The binder covers a surface of strands and loops on an N-acetylmuramoyl-L-alanine amidase from Ligilactobacillus, where aromatic side chains lie among polar and charged ones. The interfaces described here are predicted and each change in binding is a model's assessment of them, so nothing has been measured.

Target sequence: MLYGQQKIDGHWYYFDPVTGAMQTGFVYIADQNKTVYYGSNGQMLYGQQKIDGHWYYFDTFNGAMQTGFVYIADQDKTVYYSNNGQMLYGWQRINNHTYYFDTFNGAMTTGERYINGHWYLFDEQGIMQRGFQTVMENGKAKTVYYNQDGWMLYGWQTIDGKKYYFNTFNGALKN

Starting design, a 78-residue minibinder: MSPKERKALIKMLKKQFVELMVDTYDVSEKEAKKQFKEQLPKIEKVIDEGPDLQSIHQKFSGDFKFFLKKFQKERAKQ

This is the structural model for those sequences.
């Protein structure tokens, strides 16, 4: 009778420590402080897995369920997994910063993004930017302004009591 | 929007469009004016259908980005 974690013919299984019953699904392995997933054949799963309609990520080396930001190299994207392991989409507030994850594939947005009628700017860490920003357009620097909601502003604007004019087509500050 | 205000807005948009194309994208003034004229019916539709000036400005920025992608792609074929 087998108990606990067992490697059989190159694959990891989990047998109930009391009964010896082969486990499937999510299992917390206390001595390694990790949550893993065993498929219907009892084998531990790795990498990206869709379980009951939700995407999870299990470490490709040890099967540990990931939470937080994860870079998925074969798809060249960063995604975010909630505390219960599920991938998040859309607008998210994380550690007092605002992020946007693509609603189709969960990819963290960086750079300029047009969302629901507004242009936003996200830095290389995915953080939505506000205020005056210098960005490049066709190899030339321009100064633009993002309001408190992250929206690029155009035309005449009063900011901190001072008037500014932003080009209607690209938001570039003039004078 | 009054007819005078509409005319003034279109004149201002032409100036901004031409300056942007010339100064940022190294397009001749003649070509920039030609491109504005080609876009004018679409620009007029946005003005006439927009609920307010801020919404109109937002739409122009979005439409301009699509125009630029097409325009730059066509230039690259030369």
């Amino acid at each position: 009778m087998l108990y606990g974690q067992q490697k059989i013919d190159g694959h990891w299984y989990y047998f109930d420590p009391v009964t010896g019953a082969m486990q499937t699904g999510f299992v917390y392995i206390a001595d390694q402080n990790k949550t893993v997933y065993y498929g219907s054949n009892g084998q531990m799963l790795y990498g990206q897995q869709k379980i009951d309609g939700h995407w999870y990520y299990f470490d490709t080396f040890n099967g540990a369920m990931q939470t937080g930001f994860v870079y998925i190299a074969d798809q060249d994207k960063t995604v975010y997994y909630s505390n219960n392991g599920q991938m998040l989409y859309g607008w998210q507030r994380i550690n007092n910063h605002t992020y946007y994850f693509d609603t189709f594939n969960g990819a963290m947005t960086t750079g300029e993004r047009y969302i629901n009628g507004h242009w936003y700017l996200f830095d290389e860490q995915g953080i939505m930017q506000r205020g005056f920003q210098t960005v490049m357009e066709n190899g030339k620097a321009k100064t633009v302004y993002y309001n408190q909601d992250g929206w690029m502003l155009y035309g005449w604007q009063t900011i901190d009591g001072k008037k500014y004019y932003f080009n209607t087509f690209n938001g570039a500050l003039k004078n | 929007m009054s007819p005078k205000e509409r005319k003034a807005l279109i004149k201002m948009l032409k100036k901004q469009f031409v300056e942007l194309m010339v100064d940022t994208y190294d397009v001749s003034e003649k070509e920039a004016k030609k491109q504005f004229k080609e876009q004018l019916p679409k620009i007029e539709k946005v003005i006439d259908e927009g609920p307010d000036l801020q919404s109109i400005h937002q739409k122009f920025s979005g439409d301009f980005k699509f125009f630029l992608k097409k325009f730059q792609k066509e230039r690259a074929k030369q």

Binder helices 1 and 3 meet around the target's loop residues T168 and F169. Helix 1 also reaches the target's E137, Y165 and K174, while helix 3 runs past its Y154, W119 and E112. Below, residues numbered above 100 belong to the target and the rest to the binder. Each mutant is compared with the incumbent, the best design so far.

## G62H

What happens when G62H puts a ring on helix 3?

Predicted binding is stronger, and this mutant becomes the incumbent. Glycine only grazes the target's Y114 and W119, whereas histidine rests against both, probably covering aromatic surface that was left open. The binder's Q58 and S61 also gain hydrogen bonds to the target backbone, at W119 and F169 respectively.

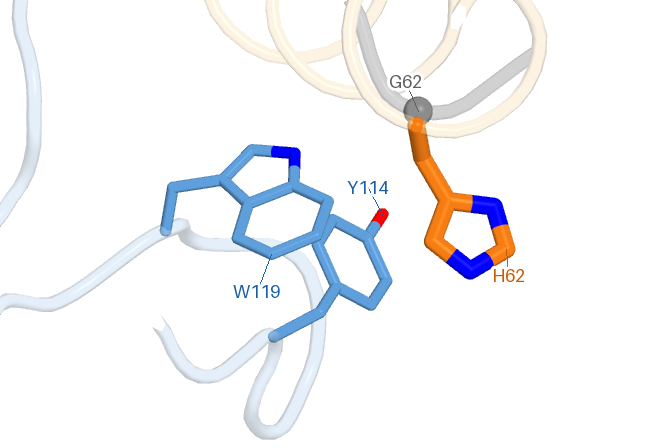
G62H is shown with the old residue in gray, the new one in orange and target Y114 and W119 in blue. The close-ups each come from a single predicted structure, whose polar contacts are dashed; a bond that most other predictions lack is treated as absent in the text.

## H57L

Does H57L, an aliphatic substitution on helix 3, make a difference?

It is predicted to be neutral, so H57 stays. Leucine lies against the target's Y154 and T168 as histidine does, which suggests that it can supply similar packing. Elsewhere, binder Q16 trades its hydrogen bonds with Y165 and T168 for bonding to N167.

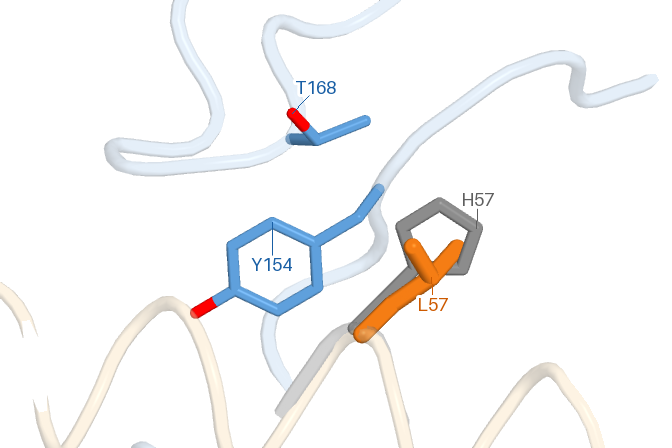
H57L is shown beside target Y154 and T168.

## T24D and H57I

How does T24D on helix 1 fare together with H57I on helix 3?

The mutant is predicted to bind worse and is set aside. Aspartate keeps the backbone hydrogen bond to target N138 but loses threonine's packing against E137, and its negative charge may be unwelcome near that glutamate. Isoleucine still touches Y154 and T168, although binder Q16, Q58 and F60 lose contacts. Either substitution could be responsible.

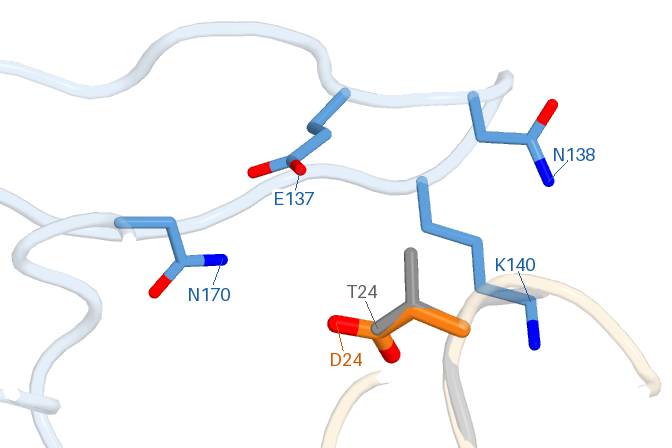
T24D appears among target E137, N138, K140 and N170.

## S61K

What follows when S61K places a long, positive side chain on helix 3?

Predicted binding is about the same, and serine is retained. Serine hydrogen-bonds to the target's W119, Y154 and the backbone of F169. Lysine exchanges these bonds for a salt bridge to E112 and packing against W119, M152, Y154 and F169, but also approaches the positive K142. The gains and costs may cancel.

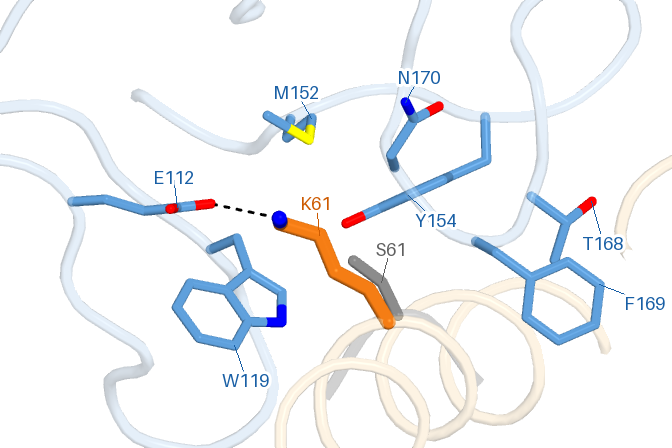
S61K is shown with target residues including E112, W119, M152, Y154 and F169.

## Q16Y

How does the design respond to Q16Y on helix 1?

This mutant is expected to be a weaker binder, so the incumbent stands. Glutamine hydrogen-bonds to the target's Y165 and T168 and fits against N167 and F169. The tyrosine cannot be placed reliably, so the idea that its ring is too bulky here remains a guess.

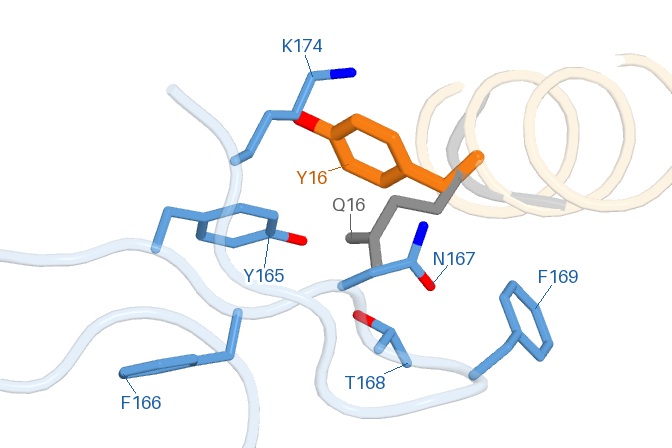
Q16Y is shown near target Y165 through F169 and K174.

## Q16A and D26E

What is the effect of Q16A on helix 1 combined with D26E in the following loop?

The pair is predicted to be neutral and is not kept. Alanine loses glutamine's side-chain hydrogen bonds, while preserving the backbone bond to target N167 and contact with F169. Glutamate maintains the salt bridge to K140. Binder L20 now touches F169, which may offset some of the loss.

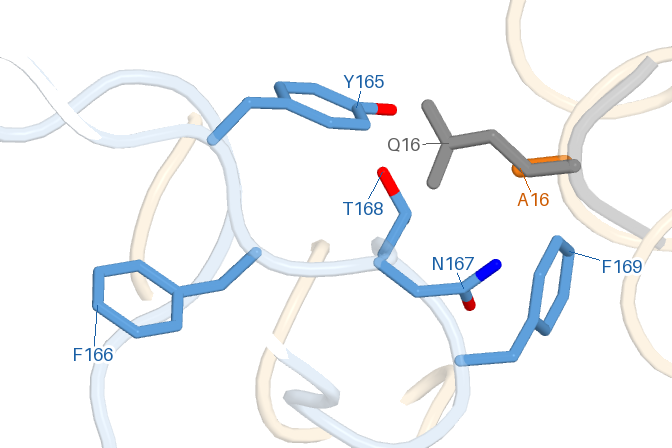
Q16A appears beside target Y165 through F169.

## D26E

What does the loop substitution D26E do alone?

It leaves predicted binding essentially unchanged, and D26 stays. Both acids form a salt bridge with target K140, so their length seems unimportant. This also suggests that D26E is not masking a large penalty from Q16A in the previous mutant.

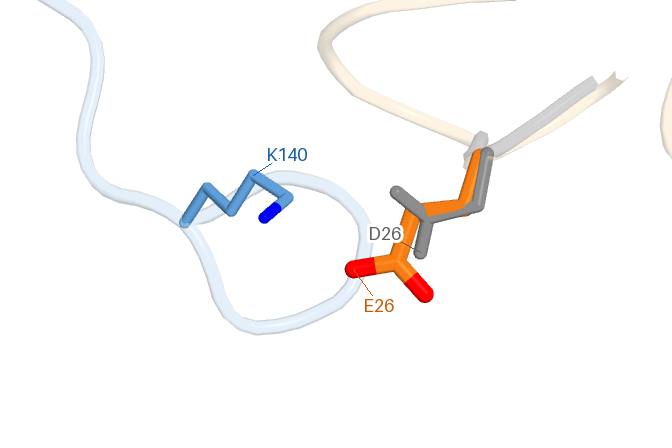
D26E is shown with target K140.

## H62E

What if H62E puts an acid on helix 3?

The substitution is predicted to be deleterious, and histidine remains. Glutamate touches and hydrogen-bonds to the target's Y114 but loses contact with W119. Binder Q58 also gives up its bonds to the backbone of W119 and M152. The new hydrogen bond apparently fails to repay these losses.

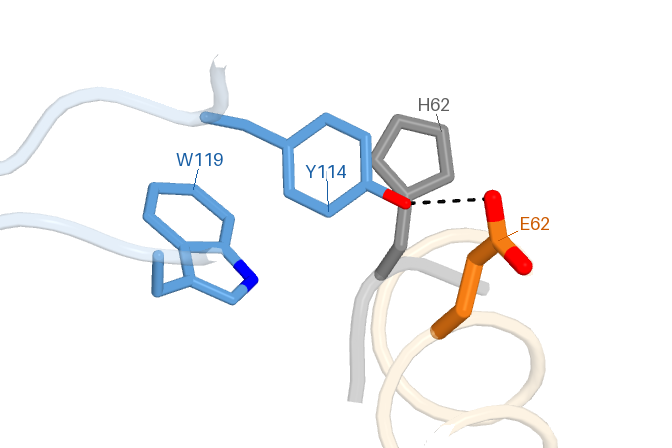
H62E is shown beside target Y114 and W119.

## F60L

How does trading a ring for a branched chain, with F60L on helix 3, turn out?

The mutant is predicted to bind better and becomes the incumbent, carrying G62H and F60L. Phenylalanine contacts the target's T168 and F169, while leucine touches only T168, and binder Q58 and S61 lose hydrogen bonds to W119. These contacts do not explain the gain, though a smaller side chain might fit more easily beside the target loop.

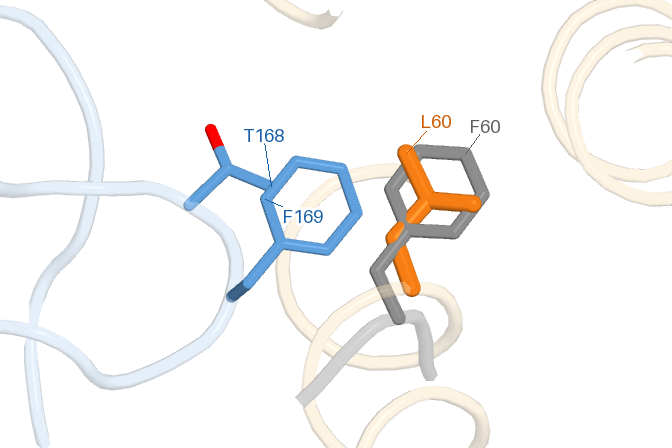
F60L appears next to target T168 and F169.

## Q16H

What comes of Q16H on helix 1?

Predicted binding holds roughly level, so Q16 stays. Histidine reproduces the hydrogen bonds to the target's Y165 and T168 side chains, though not the bond to the T168 backbone. Its ring nitrogens seem able to stand in for glutamine's amide.

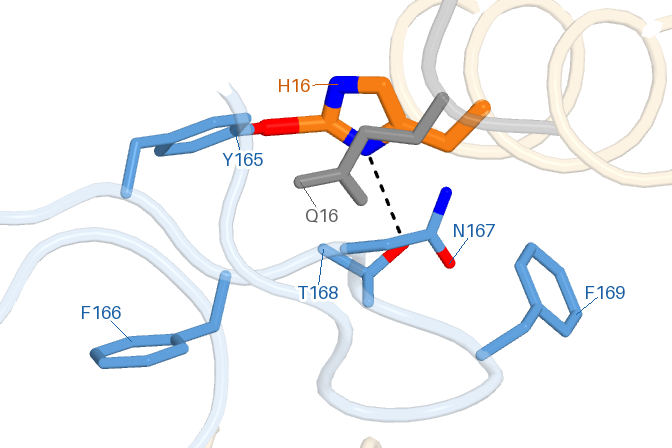
Q16H is shown with target Y165 through F169.

## L13F and F64M

Do L13F on helix 1 and F64M on helix 3 change matters together?

They are predicted to be neutral as a pair, and neither is carried forward. Binder position 13 still lies against the target's T168 and F169, and position 64 against F169. These hydrophobic contacts may tolerate different shapes, although opposing effects cannot be excluded.

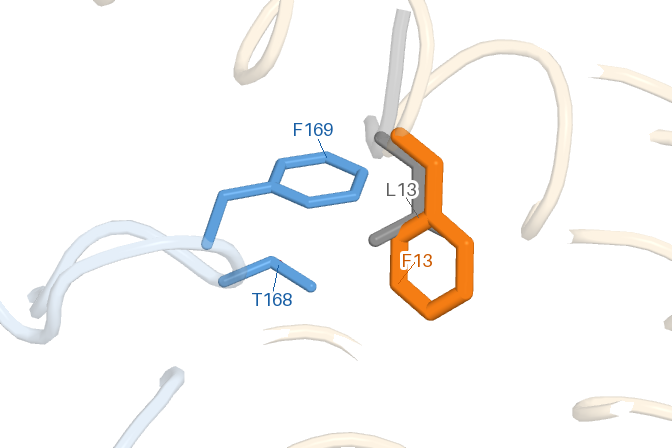
L13F is shown beside target T168 and F169.

## F17I and H62I

What results from F17I on helix 1 with H62I on helix 3?

Predicted binding is far weaker, and the incumbent is unchanged. The isoleucines keep the same target partners, F169 for position 17 and Y114 and W119 for position 62. However, binder Q16 loses its backbone hydrogen bond to N167, and H57 its bond to T168. Flat rings may match these aromatic partners better than branched chains do, but the cost cannot be assigned to either position.

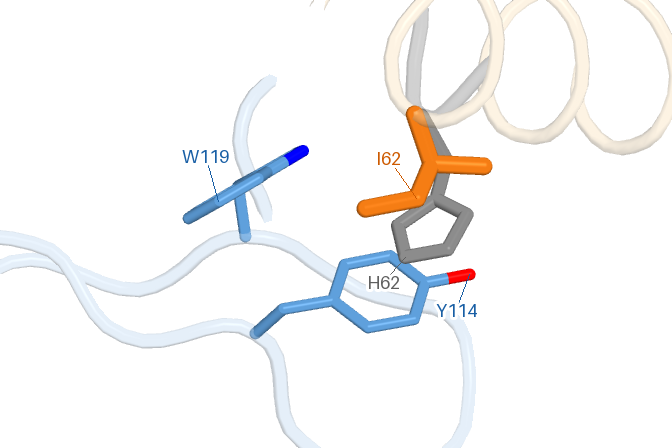
H62I appears with target Y114 and W119.

## Q58A and H62E

How does H62E behave alongside Q58A, also on helix 3?

The combination is predicted to be neutral and is not adopted. Alanine loses glutamine's contacts with the target's H118 and Y154, but its backbone hydrogen-bonds to W119. Glutamate this time rests against both Y114 and W119. Keeping W119 covered may explain the contrast with H62E alone, although the background now includes F60L as well.

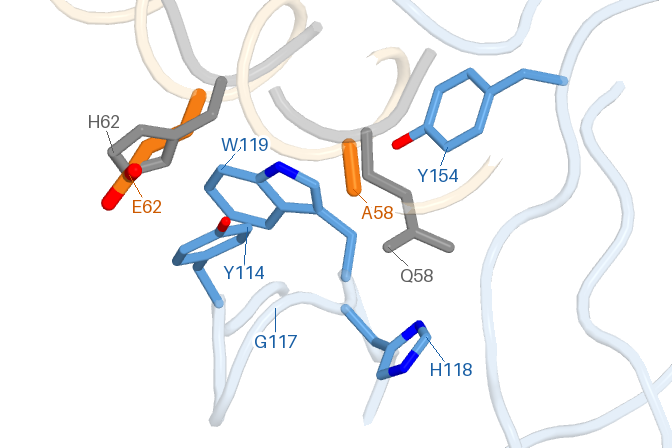
Q58A and H62E are shown among target Y114, G117, H118, W119 and Y154.

## Q16D and H57F

What happens with Q16D on helix 1 and H57F on helix 3?

This mutant is expected to be a far stronger binder, and both substitutions join the incumbent. Aspartate preserves glutamine's hydrogen bonds to the target's Y165, N167 and T168. Phenylalanine loses histidine's hydrogen bond to T168 but still lies against it and Y154. Binder Q58 regains its bond to the W119 backbone, and L60 shifts from T168 to F169. A shorter polar side chain may be cheaper to hold in place, and a more hydrophobic ring may suit Y154, but neither substitution is tested alone.

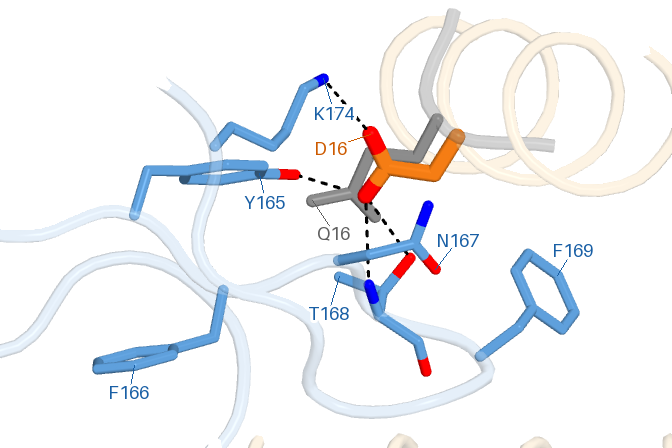
Q16D is shown near target Y165 through F169 and K174.

## M12Q

Does M12Q, a polar substitution on helix 1, have an effect?

Predicted binding is much the same, so methionine stays. Glutamine keeps the packing against target Y165 and adds a hydrogen bond to it, which may merely repay the cost of taking an amide out of water.

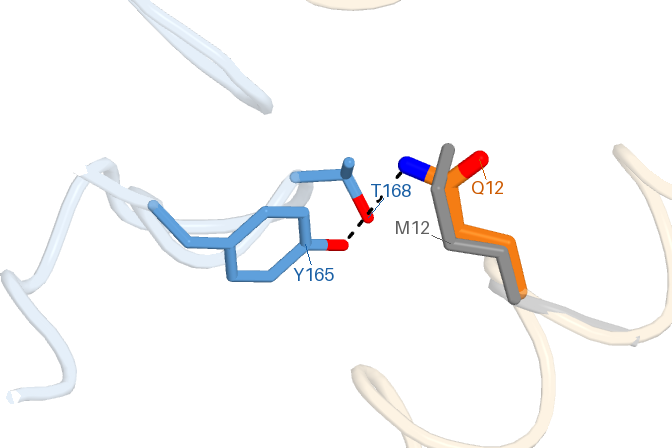
M12Q appears beside target Y165 and T168.

## What the predictions favor

The best design carries Q16D, H57F, F60L and G62H, and is predicted to bind far better than the start.

Its sequence: MSPKERKALIKMLKKDFVELMVDTYDVSEKEAKKQFKEQLPKIEKVIDEGPDLQSIFQKLSHDFKFFLKKFQKERAKQ

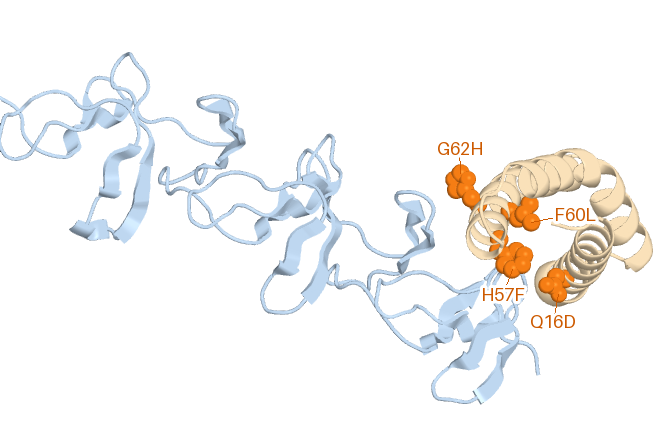
The final complex shows the target in pale blue and the binder in pale orange, with the side chains changed by Q16D, H57F, F60L and G62H as orange spheres.

The predictions favor hydrophobic side chains around the target's F169, supplied by binder L13, F17, L20, I43, L60 and F64, with leucine preferred to phenylalanine at 60. At binder position 62 they favor histidine, which covers the target's Y114 and W119. The largest predicted gain comes from pairing a hydrogen-bonding aspartate at 16 with a phenylalanine at 57. Around this core, binder E19, D26 and K65 meet opposite charges on the target's K174, K140 and E112.

The same predictions argue against tyrosine at 16, losing contact with W119 at 62, and the pairs T24D with H57I and, above all, F17I with H62I. A new salt bridge or hydrogen bond need not strengthen predicted binding, as S61K and M12Q show.